The target is the ATP-dependent RNA helicase PRP5/DDX46/KHDC4 KH domain-containing protein from Pentapetalae.

Target sequence: MNGGYGVEELEINDFPQNARWRLTRKETLAPISEWTGAAISTRGQYFAPGRIPGPGERKLYLFIEGPNEQSAKKAKSELKRVLEDIMKQTLQSASHPGKNNFIETRLPSENGHEVA

Starting nanobody, numbered sequentially: QVQLQESGGGLVQPGGSLRLSCAASGSTSLIKYLGWYRQDPGKGRELVALIATNGFTIYAGSVKGRFTISRDNAKNTVYLEMSSLKPEDTAVYYCNAIRTTTSGGLIAFWGQGTQVTVSS

Predicted structure:
Amino acid sequence: MNGGYGVEELEINDFPQNARWRLTRKETLAPISEWTGAAISTRGQYFAPGRIPGPGERKLYLFIEGPNEQSAKKAKSELKRVLEDIMKQTLQSASHPGKNNFIETRLPSENGHEVA
Amino acid sequence: QVQLQESGGGLVQPGGSLRLSCAASGSTSLIKYLGWYRQDPGKGRELVALIATNGFTIYAGSVKGRFTISRDNAKNTVYLEMSSLKPEDTAVYYCNAIRTTTSGGLIAFWGQGTQVTVSS
């Protein structure tokens, strides 16, 4: 069950902006890194819908390294769980009848101003 | 335009099973998520389960472990396998498609709904 050095990846490029932003914040990643023992870093770059990565480029992803395979897999599982919770919140807004069917994916700003 | 057609609802005993299906047609190439919401009379719609084109799944906590969402990309069809059904699962189930816009936003489309009734 325990293996050597572990590496996992979680592609996040194709999730909405609010999800990508929340998954790359220190406040989200640090607790997961601490209790799993894995290091988590953001790699690649964001490609908007319709854009294709060029040679040597990768879509945005989380790179996960652990002292063993179980540590890295545990961290990936927790990141997936956090991502699922974020997406539930985001997509629950689709339940509002009478709206123009748009789903808000931008993060609210402090005091109502939009944060870039 | 995306059109959605649900099927598979009905009356079932507690503990029973049902399989819902939903076929998507029209401009389906930009659909990011397919799945199901449900609604009790007089209440808002609740997300039940969604599946992304890359296989990522989302479940409401109340159905996790009992419901399974899957999709057949060749048929543009999403399925909801419902097991261990409870009276509180009684609702109209709406198929839902969510597509991206070119600006990176999301737009939702809805089916007409199919009734699921779990009666003791």
């Amino acid at each position: 069950m325990n293996g050597g050095y572990g590496v996992e990846e979680l592609e996040i490029n194709d999730f909405p902006q609010n999800a990508r932003w929340r998954l790359t914040r220190k406040e989200t990643l640090a607790p997961i890194s601490e209790w799993t023992g894995a290091a988590i870093s953001t790699r690649g770059q964001y490609f908007a819908p319709g854009r294709i990565p060029g040679p040597g480029e990768r879509k945005l992803y989380l790179f996960i390294e652990g002292p063993n395979e179980q540590s890295a897999k545990k961290a990936k599982s927790e990141l997936k769980r956090v991502l699922e919770d974020i997406m539930k919140q985001t997509l629950q807004s689709a339940s509002h009848p009478g709206k123009n069917n748009f789903i808000e994916t931008r993060l609210p700003s402090e005091n109502g101003h939009e944060v870039a | 335009q995306v059109q959605l057609q649900e099927s598979g609802g009905g009356l079932v005993q507690p503990g029973g099973s049902l399989r819902l299906s939903c076929a998507a047609s029209g401009s389906t190439s930009l659909i990011k998520y397919l799945g199901w919401y449900r609604q009790d009379p007089g209440k808002g719609r609740e997300l039940v389960a969604l599946i992304a084109t890359n296989g990522f799944t989302i479940y409401a906590g109340s159905v996790k472990g009992r419901f399974t969402i899957s999709r057949d990309n060749a048929k543009n069809t999403v399925y909801l396998e419902m097991s261990s059904l409870k009276p509180e699962d009684t609702a109209v189930y709406y198929c839902n498609a969510i597509r991206t816009t070119t600006s990176g936003g999301l737009i939702a489309f809805w089916g007409q709904g199919t009734q699921v009734t779990v009666s003791s």

All structures and effects on binding are computed estimates, untested by experiment.

K32N, applied to the starting nanobody, yields a tighter predicted binder and becomes the current lead. Lysine and asparagine at this CDR1 position both only graze target D14, and binder W110 loses contact with target S95. The contacts do not explain the gain.

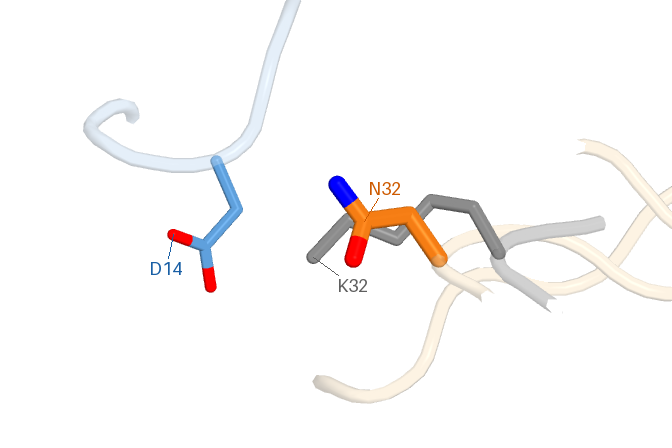
K32N near target D14, with the old side chain gray, the new one orange and target residues blue. In every panel, a dashed line is a polar contact in that particular model; the text goes by what most predictions agree on, which may be fewer bonds.

Predicted binding after L30I/Y33F/A52S/A108H improves, and all four swaps are kept. In CDR1, I30 gives up target P49, while F33 still lies against target F15 and M87 without tyrosine's hydrogen bond to the D14 backbone. S52 makes no stable contact. The binder repositions, the backbone pairing of CDR3 residue 108 moves from target N101 to I103, and binder N54 gains a hydrogen bond to target E11. No single swap can be credited.

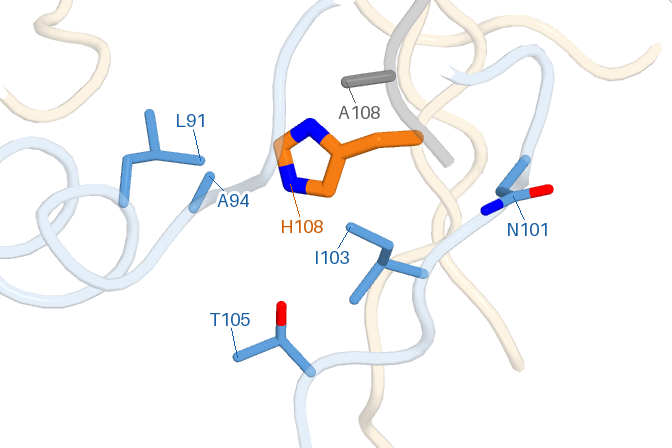
A108H with target L91, A94, N101, I103 and T105.

Computed binding strength for the I30W/T57A/S103A variant is lower than for the current lead. W30 reaches target P49 and G50, while binder positions 57 and 103 remain marginal. The added aromatic contact comes with a changed orientation, which may offset it.

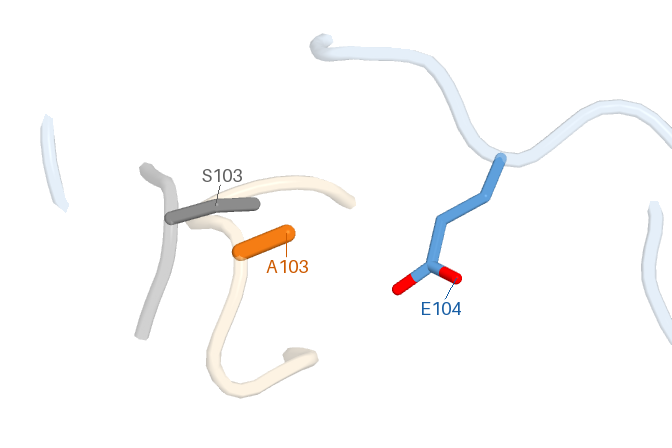
S103A near target E104.

The T53I/G104L variant is predicted to be a worse binder than the current lead. I53 in CDR2 only brushes target D14, as threonine does, and L104 in CDR3 settles against target Q17. Greasy side chains may suit these polar neighbors poorly, although the contacts show no clear loss.

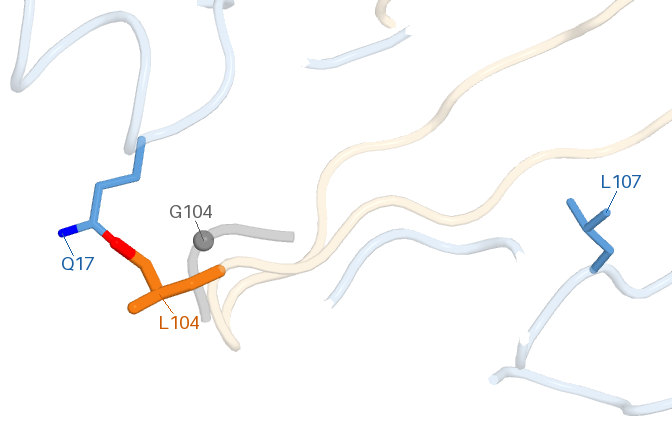
G104L with target Q17 and L107.

Introduced into the current lead, N54S/T100V/G104D/L106P is a predicted setback. S54 loses the hydrogen bond to target E11, V100 retains target F15 and P16, and D104 finds no partner. P106 moves from target P16 to L91 and, lacking an amide hydrogen, gives up backbone pairing with target T105, a possible cost.

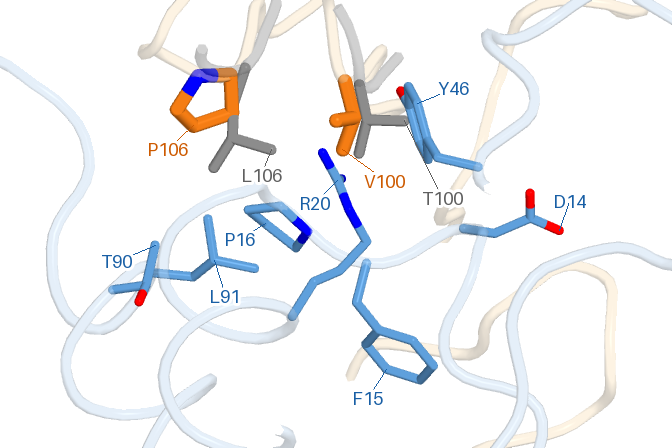
T100V and L106P near target F15, P16, T90 and L91.

Modeled affinity following S29E/Y59W/L106Q turns out lower. E29 stays clear of the target, and W59 preserves the main-chain hydrogen bonds to target E84 and K88. Q106 still meets target P16 but no longer pairs with T105, and binder T100 slips off P16, suggesting a less secure CDR3.

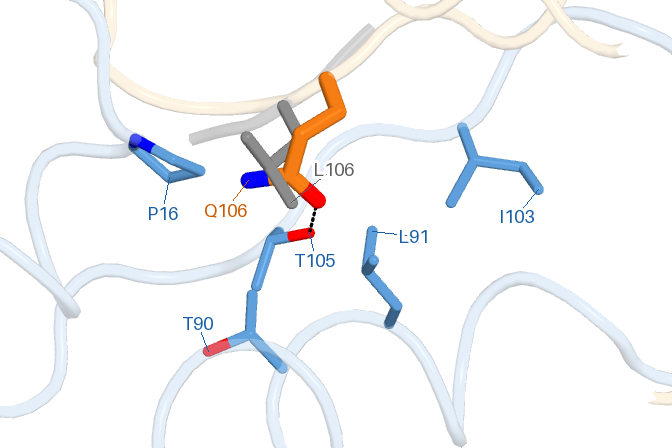
L106Q near target P16, I103 and T105.

N54S/L106F yields a looser predicted binder. S54 again forfeits target E11. F106 trades backbone pairing with target T105 for a broad contact across P16, M87, T90, L91 and A94 as the binder moves. Covering more nonpolar surface appears insufficient in this combination.

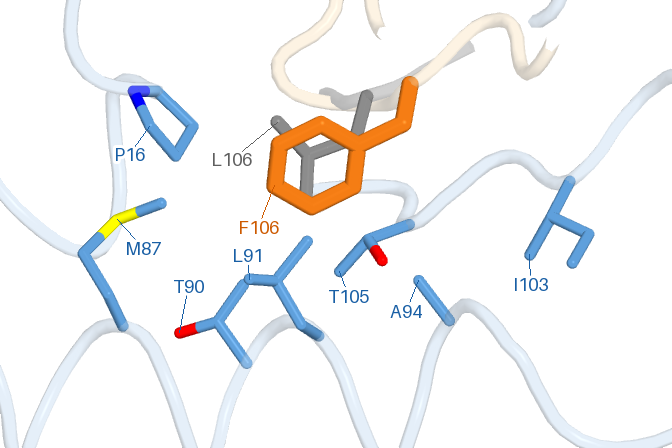
L106F with target P16, M87, T90, L91 and A94.

Predicted binding after T100I/G104D/G105E improves, making this variant the current lead. In CDR3, I100 keeps target P16 but leaves F15, and E105 has no stable partner. D104 now rests against target P16 and Q17 and hydrogen-bonds to the backbone of Q17 and N18. A carboxylate plausibly suits the exposed amides at the start of this helix, though the same swap makes no contact in the earlier variant containing P106. Binder N32 also gains a hydrogen bond to the target D14 backbone.

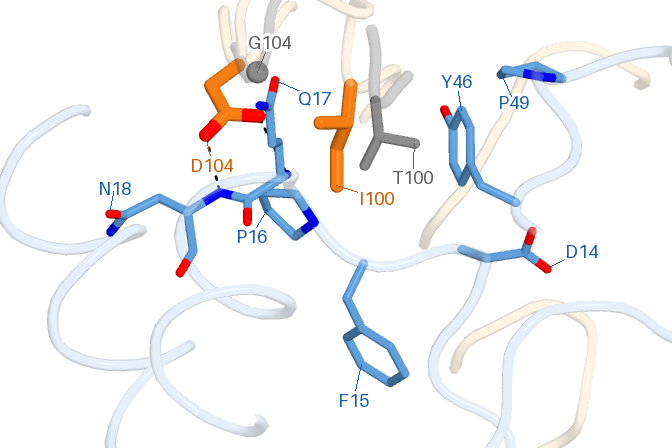
G104D and T100I near target F15, P16, Q17 and N18.

Computed binding strength for the N32R/L50E/I58D/Y59F variant is far lower than for the current lead. No reliable complex emerges, so the new contacts are unknown. In the lead, CDR2 residue L50 covers target L91, and I58 lies across target E84, M87 and K88. Carboxylates there would probably be costly to bury, with D58 also facing a like charge.

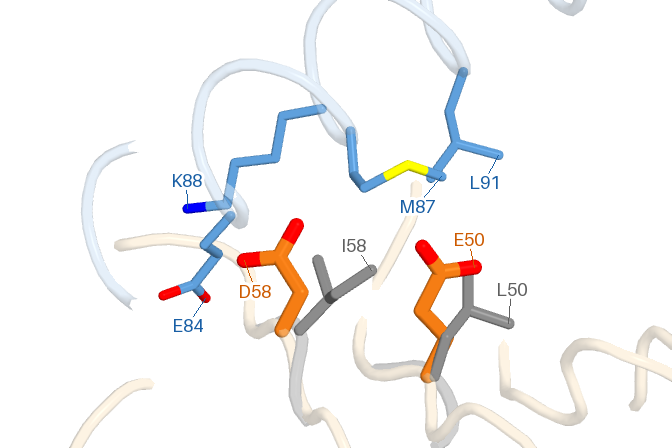
I58D and L50E overlaid on the lead's pose, beside target E84, M87, K88 and L91.

The T53R/N54A variant is predicted to be a better binder and takes over as the current lead. Both CDR2 residues now hydrogen-bond to target D14 through their backbones, and A54 nestles against target E11 in place of asparagine's hydrogen bond. R53 shows no salt bridge, so the benefit may come from loop placement. In the adjusted pose, binder S29 pairs with the target G50 backbone and binder F56 reaches target L10.

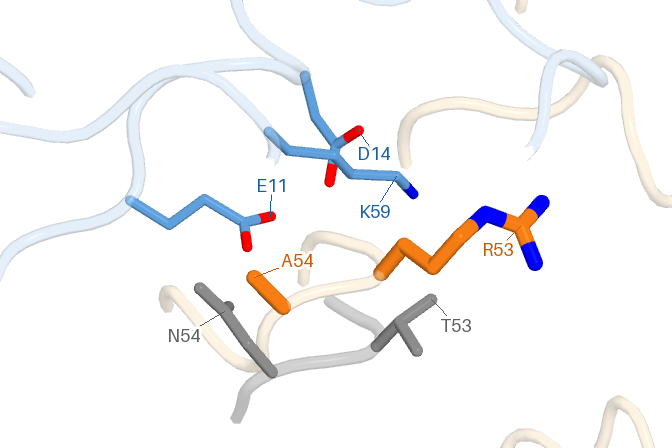
N54A and T53R with target E11, D14 and K59.

S29D/S52R/I107V/F109Y is a large predicted setback. R52 forms a salt bridge with target E11 and contacts F15, but binder A54 and F56 lose target E11 and L10, perhaps displaced by the bulky arginine. D29 loses target G50, the shorter V107 loses target I103, and Y109 makes no contact.

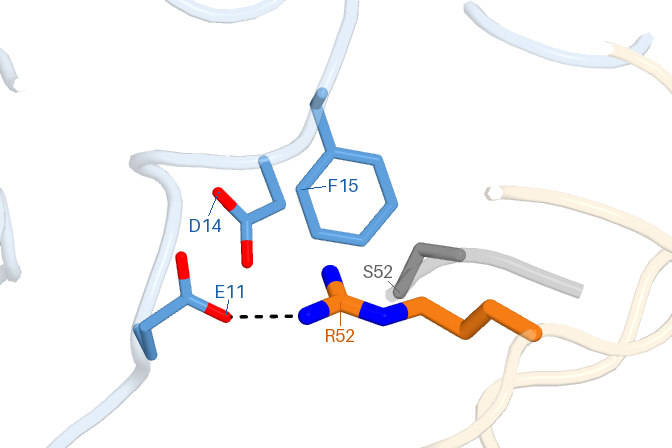
S52R with target E11, D14 and F15.

Modeled affinity following S103T/E105P/L106P turns out far lower. T103 and P105 do not engage the target. Whereas the lead's L106 now spans target T90, L91 and A94, P106 keeps only L91. Consecutive prolines may distort CDR3, and the reoriented binder also loses contacts at target G50, D14 and E11.

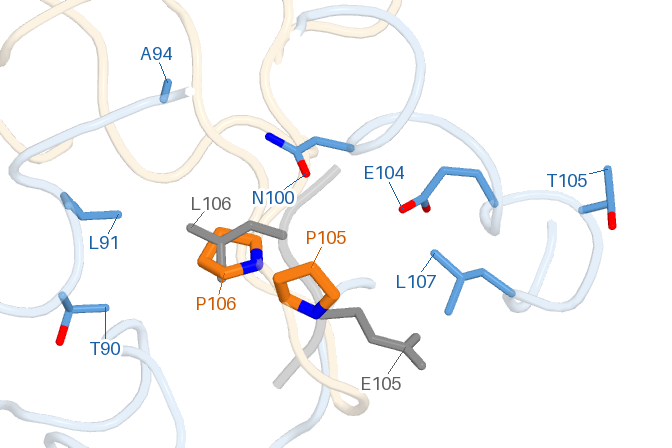
L106P and E105P near target T90, L91 and A94.

L50F/S52N/I98D/T102I yields a much looser predicted binder. F50 adds target M87 to its L91 contact, N52 skims target D14 and F15, and I102 sits clear. D98 puts a charge near the hydrophobic target L91. This charge or the added CDR2 bulk may drive the accompanying movement, which again breaks contacts with target G50, D14 and E11.

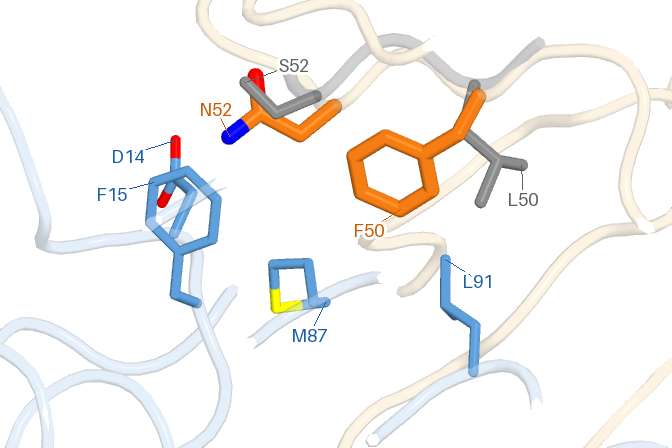
L50F and S52N with target D14, F15, M87 and L91.

Predicted binding after S29A/F56L/D104S/F109Y is sharply reduced. The lead's F56 fills a site formed by target L10, F15, K80, L83 and E84, and the smaller leucine misses E84. S104 keeps a hydrogen bond to the target Q17 backbone but loses N18 and P16. A29 drops target G50, and Y109 contributes little. Several weakened anchors probably share the cost.

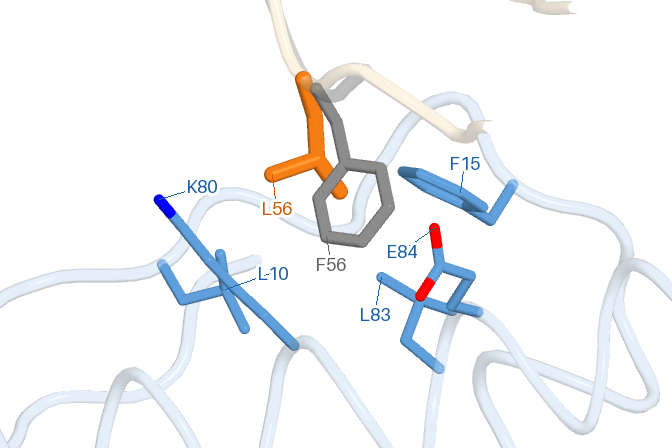
F56L with target L10, F15, K80, L83 and E84.

Computed binding strength for the F56Y/L106Q variant is far lower than for the current lead. Y56 hydrogen-bonds to the backbone of target K80 and E84 but leaves L10, and binder I58 lifts off target E84 and K88. Q106 bonds to the target T90 backbone and keeps L91 but loses A94. The new polar bonds seem a poor exchange for close nonpolar fit.

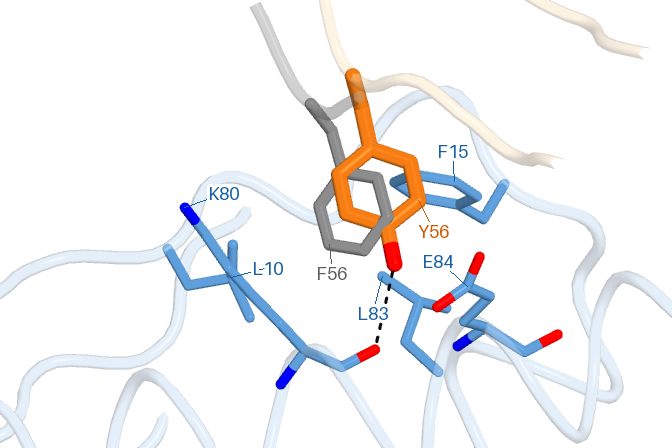
F56Y with target L10, F15, K80, L83 and E84.

The S29N/F33Y/S103K/L106F variant is predicted to be a far worse binder than the current lead. N29 loses target G50, Y33 keeps target M87 but leaves F15, and K103 finds no partner. F106 exchanges target A94 for P16. The larger side chains may unseat the binder, whose A54 and F56 lose target E11 and L10.

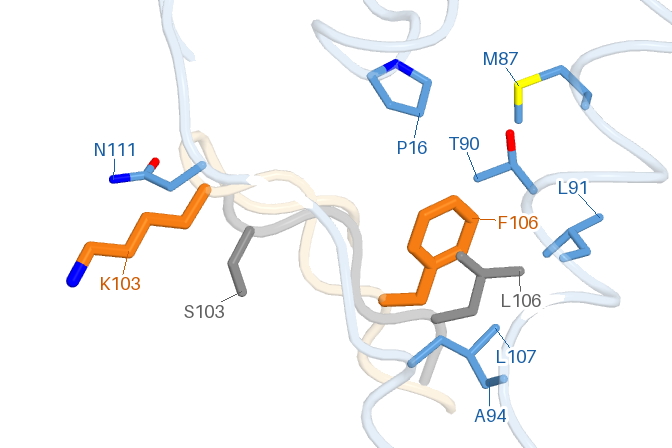
L106F and S103K near target P16, T90, L91 and A94.

The best design overall carries L30I/K32N/Y33F/A52S/T53R/N54A/T100I/G104D/G105E/A108H. It is predicted to bind far better than the starting nanobody, with a confidently modeled interface.

Final sequence: QVQLQESGGGLVQPGGSLRLSCAASGSTSIINFLGWYRQDPGKGRELVALISRAGFTIYAGSVKGRFTISRDNAKNTVYLEMSSLKPEDTAVYYCNAIRITTSDELIHFWGQGTQVTVSS

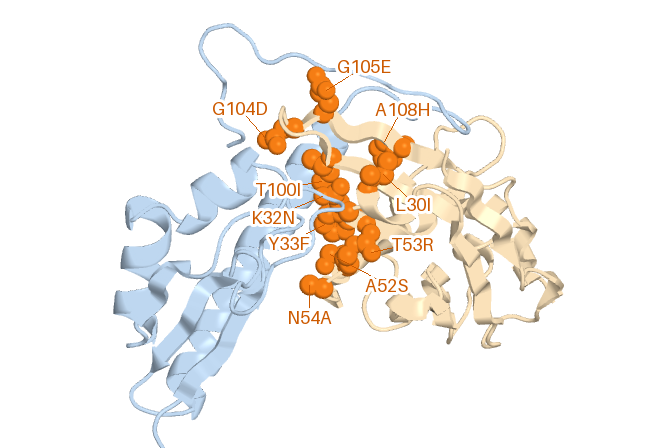
The final complex, with the target pale blue, the binder pale orange and side chains that differ from the start as orange spheres.

The predictions favor well-fitted hydrophobic side chains over the target's long helix and neighboring surface. Binder F56 fills the site around target L10, F15 and L83, F33 covers target F15 and M87, and binder L50, I58 and L106 line the helix from E84 to A94. Binder I100 and I107 meet target P16 and I103.

Around this core, the models favor polar anchors: binder N32 and the backbone of R53 and A54 at target D14, the binder S29 backbone at target G50, and aspartate 104 at the backbone of target Q17 and N18. The binder Y59 backbone holds target E84 and K88, and framework K64 forms a salt bridge with that glutamate.

Variants with acidic residues at binder positions 50, 58 or 98, larger residues at 52, prolines at 105 or 106, or any tested replacement of S29, F56 or L106 are predicted to bind less well. These swaps all come in combinations, so their individual costs remain inferences. Extra contacts tend not to pay when they come at the expense of existing anchors.